Side-chain replacements in a minibinder against a Streptomyces DksA/TraR zinc finger protein

The surface the binder covers is mostly helical and rich in arginine, with scattered acidic residues and a small nonpolar stretch running from a helix into a loop. It belongs to a DksA/TraR C4-type zinc finger domain-containing protein from Streptomyces.

Target sequence: MNDEHAAGPPSDRQRLHDDLTARIETLRRRKDSAEAEIAALWADCALDAVDAGSTRAAVAEARVRADETRGQLERALAARRRLDDGTFGSCVSCGAPIDRERMLAVPHTELCVSCRRDHESRRAPARAAPPGR

The binder has 63 residues and approaches mainly through its first two helices.

Starting sequence: QSEEEAMRYLIDILDDLIEYAENPEEIMRKLRDVIRGKYGGRSARTRARFMRRLRRRLRRRLQ

All structures and outcomes here are computed, and none has experimental support. Each mutant carries one replacement and is compared with the parent, the best design up to that point.

The first mutant changes binder Lys30 to Arg in the second helix, where the lysine hydrogen-bonds to the backbone of target Ala105. Predicted affinity increases. Arginine keeps that bond and adds a salt bridge to target Asp19, probably because its longer, forked side chain can serve both partners. This mutant becomes the parent.

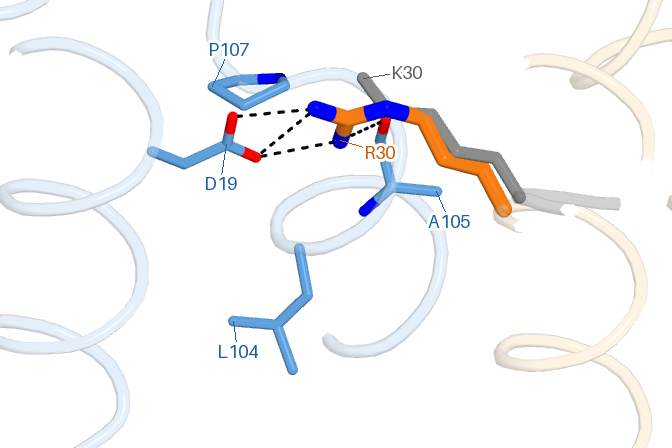
Binder Lys30 to Arg beside target Asp19 and Ala105, with the old side chain gray, the new one orange and target residues blue. These views use one predicted model apiece and draw its polar contacts as dashes; the discussion ignores those that don't recur across predictions.

In the first helix, binder Asp16 forms salt bridges with target Arg102 and Arg116 and lies against Val106. Asp16 to Leu is predicted to weaken binding. Leucine touches the same residues but cannot pair with the arginines, which suggests that charge matters more here than nonpolar contact.

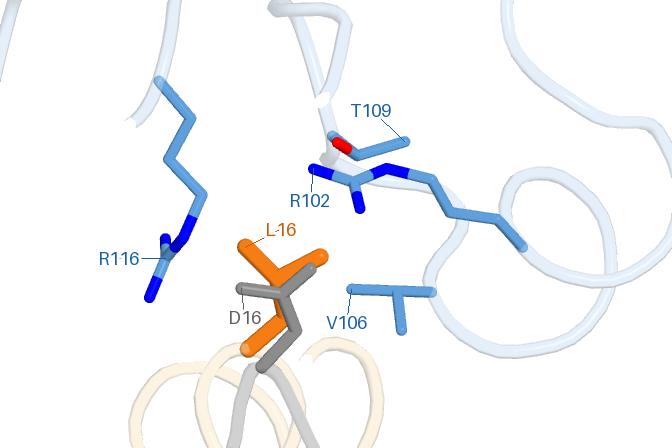
Binder Asp16 to Leu among target Arg102, Val106 and Arg116.

Binder Tyr20, at the end of that helix, rests against target Arg23, Pro107 and His108, and its backbone hydrogen-bonds to Arg23. With Tyr20 to His, predicted binding is weaker. Histidine touches and hydrogen-bonds to His108 but loses Arg23 and Pro107, so the smaller ring seems unable to span the site.

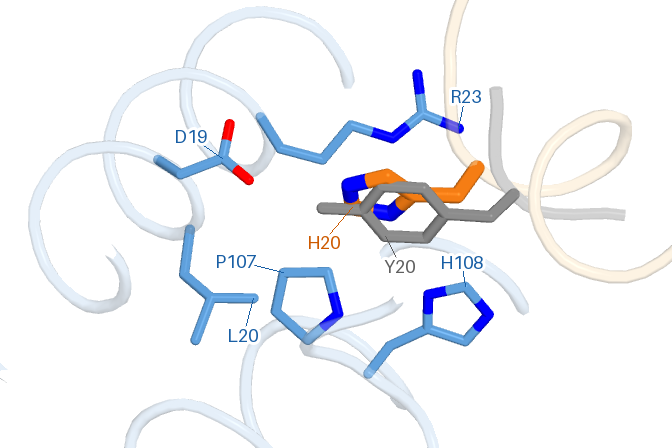
Binder Tyr20 to His near target Arg23, Pro107 and His108.

Tyr20 to Leu puts an aliphatic side chain in place of the same ring, and the calculation disfavors it. Only the contact with target His108 survives. As with histidine, the likely cost is the tyrosine's breadth.

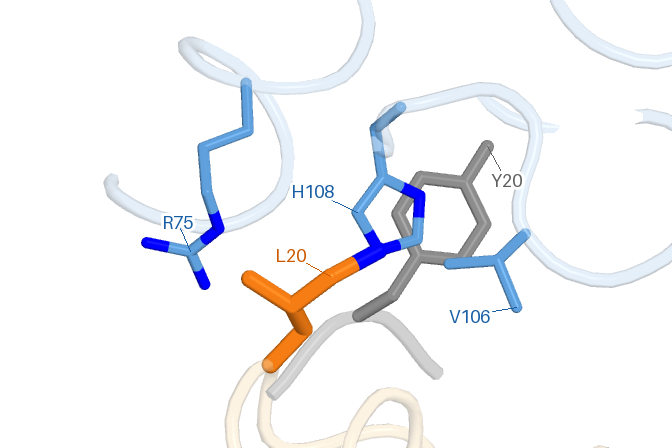
Binder Tyr20 to Leu near target Val106 and His108, with the old binder superimposed on the new pose.

Binder Arg8, early in the first helix, sits close to the like charge of target Arg117. Arg8 to Glu reverses the charge and leaves predicted affinity essentially unchanged. The glutamate only grazes Arg117, perhaps too loosely for its charge to count, and the parent keeps Arg8.

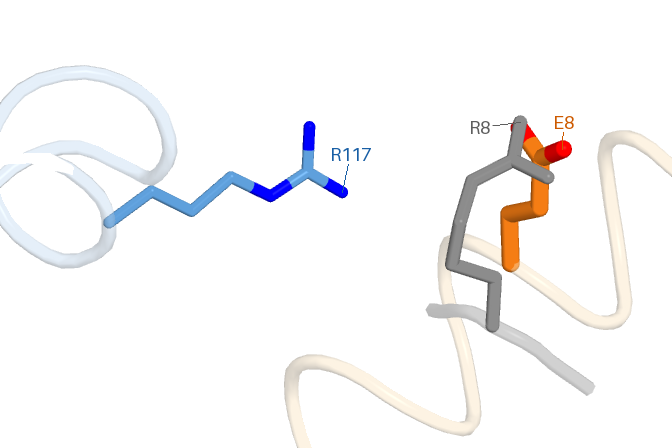
Binder Arg8 to Glu opposite target Arg117.

Next door, binder Tyr9 lies against target Asp99 and hydrogen-bonds both to it and to the backbone of Arg102. Tyr9 to His is expected to hurt badly. Histidine retains a hydrogen bond to Asp99 but loses the packing and the backbone bond; a small polar ring probably fills this space poorly.

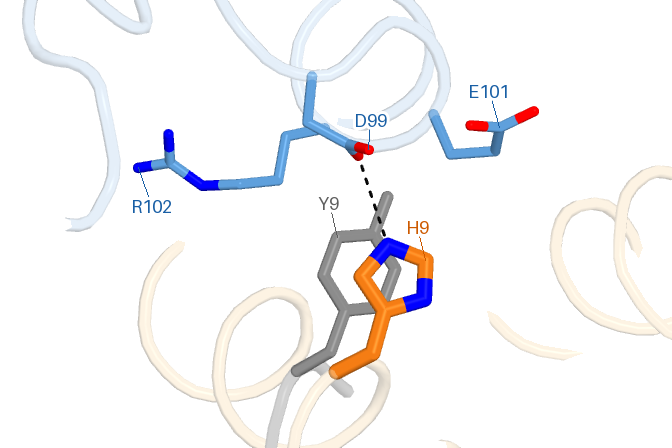
Binder Tyr9 to His near target Asp99 and Arg102.

Tyr9 to Phe removes just the hydroxyl from the ring that meets target Asp99 and Arg102. The calculation favors it. Phenylalanine makes no hydrogen bonds but settles against Asp99, Arg102 and Val113, while binder Tyr20 gains a hydrogen bond to target Asp19. The fit of the ring appears to matter more than its polar contacts, and Phe9 joins Arg30 in the parent.

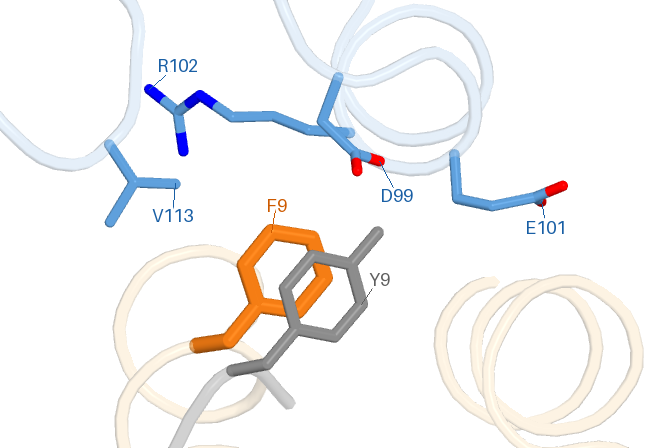
Binder Tyr9 to Phe among target Asp99, Arg102 and Val113.

Binder Ala21, in the loop after the first helix, just brushes target Arg23. For Ala21 to Glu, predicted affinity decreases. The glutamate does form a salt bridge with Arg23, but binder Tyr20 loses its bond to target Asp19, so the new pair may come at the expense of its neighbor's position.

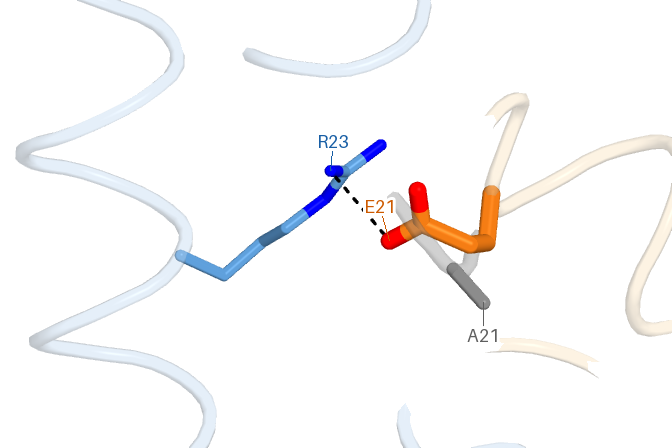
Binder Ala21 to Glu beside target Arg23.

Back in the first helix, binder Asp12 makes salt bridges with target Arg116 and Arg117. Asp12 to Trp is predicted to weaken binding. The indole lies against both arginines without balancing their charge, and its bulk may explain why binder Phe9 loses target Val113 and binder Asp16 no longer packs against Arg116.

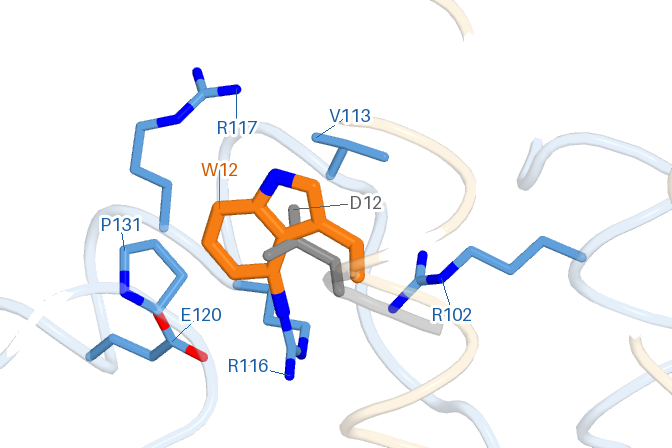
Binder Asp12 to Trp near target Val113, Arg116 and Arg117.

Asp12 to Glu keeps the charge that pairs with those arginines and adds a methylene. Predicted binding is weaker. The glutamate makes only glancing contact with target Val113 and Arg117, and the salt bridges are gone. Evidently the carboxylate must be held at a suitable distance.

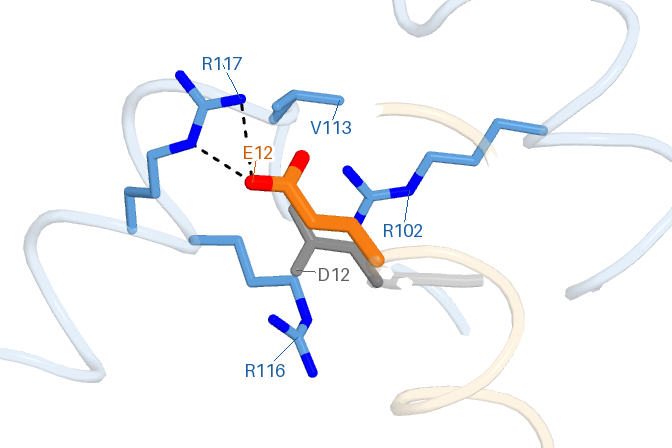
Binder Asp12 to Glu near target Val113, Arg116 and Arg117.

On the second helix, binder Lys38 forms a salt bridge with target Asp99 and leans on Glu101. With Lys38 to Leu, predicted affinity decreases sharply. Leucine still meets Glu101, but the salt bridge disappears, presumably leaving this acidic patch without a countercharge.

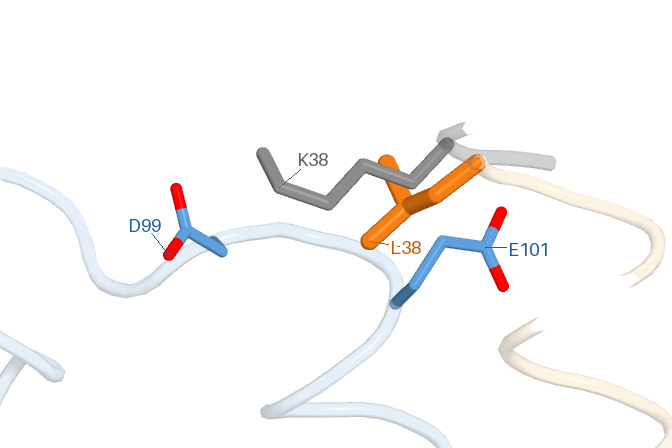
Binder Lys38 to Leu facing target Asp99 and Glu101.

Binder Leu17, in the first helix, sits against target Val106. Leu17 to Ile is expected to help. The isoleucine contacts Ala105 instead, while binder Phe9 loses target Arg102 and binder Asp12 gives up its salt bridge to Arg116. These contacts do not explain the gain, though the branched side chain may simply fit better. Ile17 is carried forward.

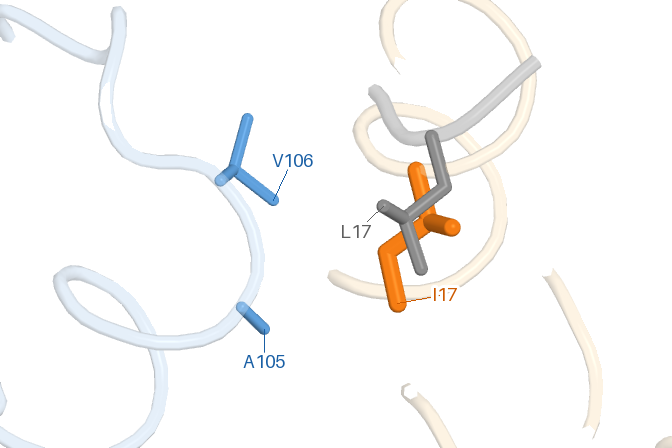
Binder Leu17 to Ile beside target Ala105 and Val106.

In the loop, binder Glu22 pairs with target Arg23 and target Arg30 and touches Thr26. Glu22 to Tyr is disfavored by the calculation. The tyrosine finds no lasting partner, and the lost salt bridges probably outweigh a new contact between binder Val34 and target Glu101.

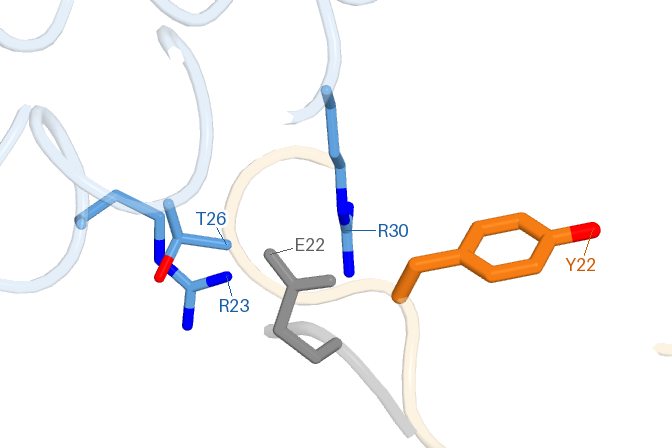
Binder Glu22 to Tyr near target Arg23, Thr26 and Arg30.

Asp16 to Tyr returns to the binder position that bridges target Arg102 and Arg116 next to Val106. Predicted binding is much weaker. The complex cannot be modelled with confidence, so no new contacts can be assigned. Loss of the charge, as with leucine, is a plausible cause, perhaps compounded by crowding.

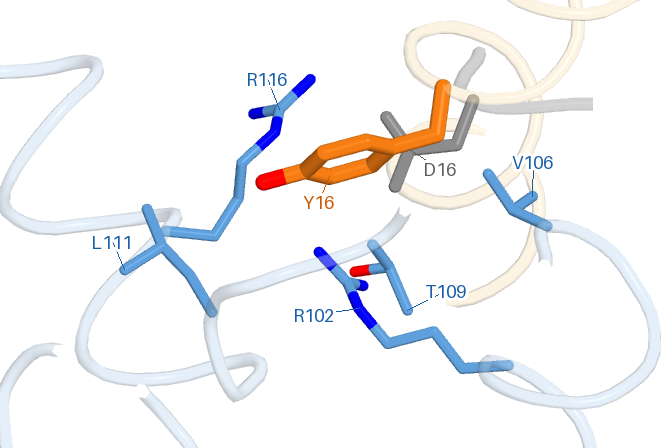
Binder Asp16 to Tyr with target Arg102, Val106 and Arg116.

Binder Glu26, in the second helix, has no persistent contact with the target. Glu26 to Ala makes little difference to predicted affinity. Alanine stays clear of the target too, which likely explains the indifference, although binder Tyr20 gains a bond to the backbone of target Asp19 and binder Val34 meets Glu101. The parent keeps Glu26.

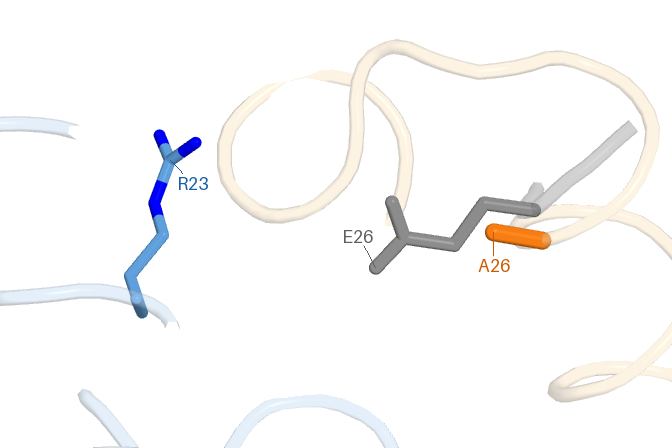
Binder Glu26 to Ala, shown with target Arg23.

Binder Phe9 now lies against target Asp99 and Val113. Phe9 to Ile is predicted to weaken binding greatly. Isoleucine holds no stable contact with the target, and binder Tyr20 loses its bond to target Asp19, though it and binder Ile17 pick up Val106. Taken with histidine, this suggests that the position needs the reach and flat face of a six-membered ring, and that hydrophobicity alone is insufficient.

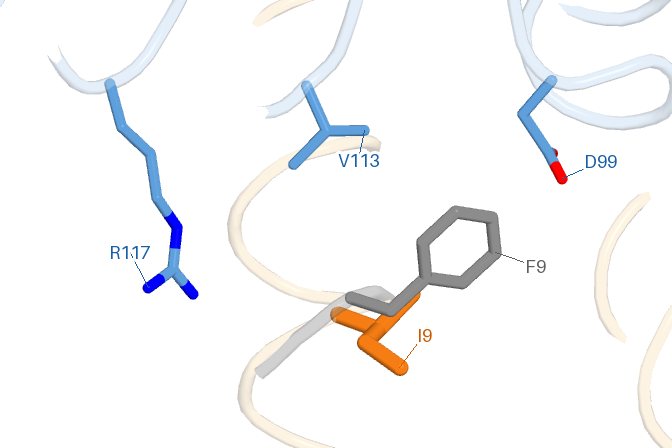
Binder Phe9 to Ile near target Asp99 and Val113.

The best design therefore combines Lys30 to Arg, Tyr9 to Phe and Leu17 to Ile. Its predicted binding is much stronger than that of the starting design, and its interface is modelled with confidence.

Final sequence: QSEEEAMRFLIDILDDIIEYAENPEEIMRRLRDVIRGKYGGRSARTRARFMRRLRRRLRRRLQ

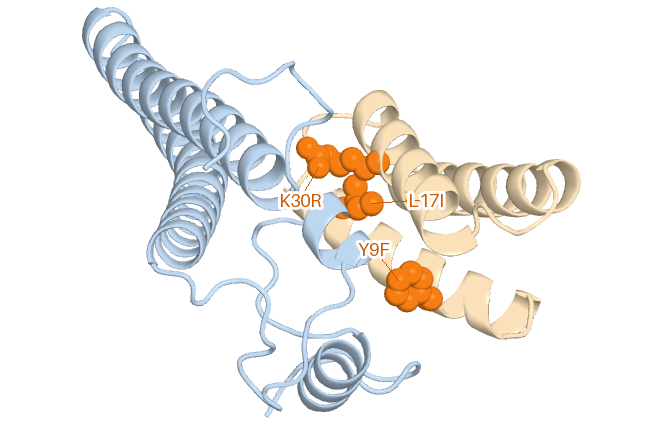
The final complex, with the target pale blue, the binder pale orange and the side chains that differ from the start as orange spheres.

The predictions favor a binder that matches this target's charges with well-placed side chains. Facing the target's arginines, that means aspartate at binder position 16 for Arg102 and Arg116, aspartate at 12 for Arg117, and glutamate at 22 for Arg23 and Arg30. Facing its acids, it means lysine at binder position 38 for Asp99, and arginine at 30 for Asp19 and the Ala105 backbone. Close packing comes from phenylalanine at 9 against target Asp99 and Val113, isoleucine at 17 against Ala105, and tyrosine at 20 across Asp19, Arg23, Pro107 and His108.

Binder positions 8 and 26 tolerate the replacements tried. The calculations argue against trading the salt-bridging residues for nonpolar or aromatic ones, lengthening Asp12, or adding an acid at 21, and against histidine or aliphatic side chains at 9 and 20. The largest predicted penalties come from removing the six-membered ring at 9, putting tyrosine at 16 and losing the positive charge at 38.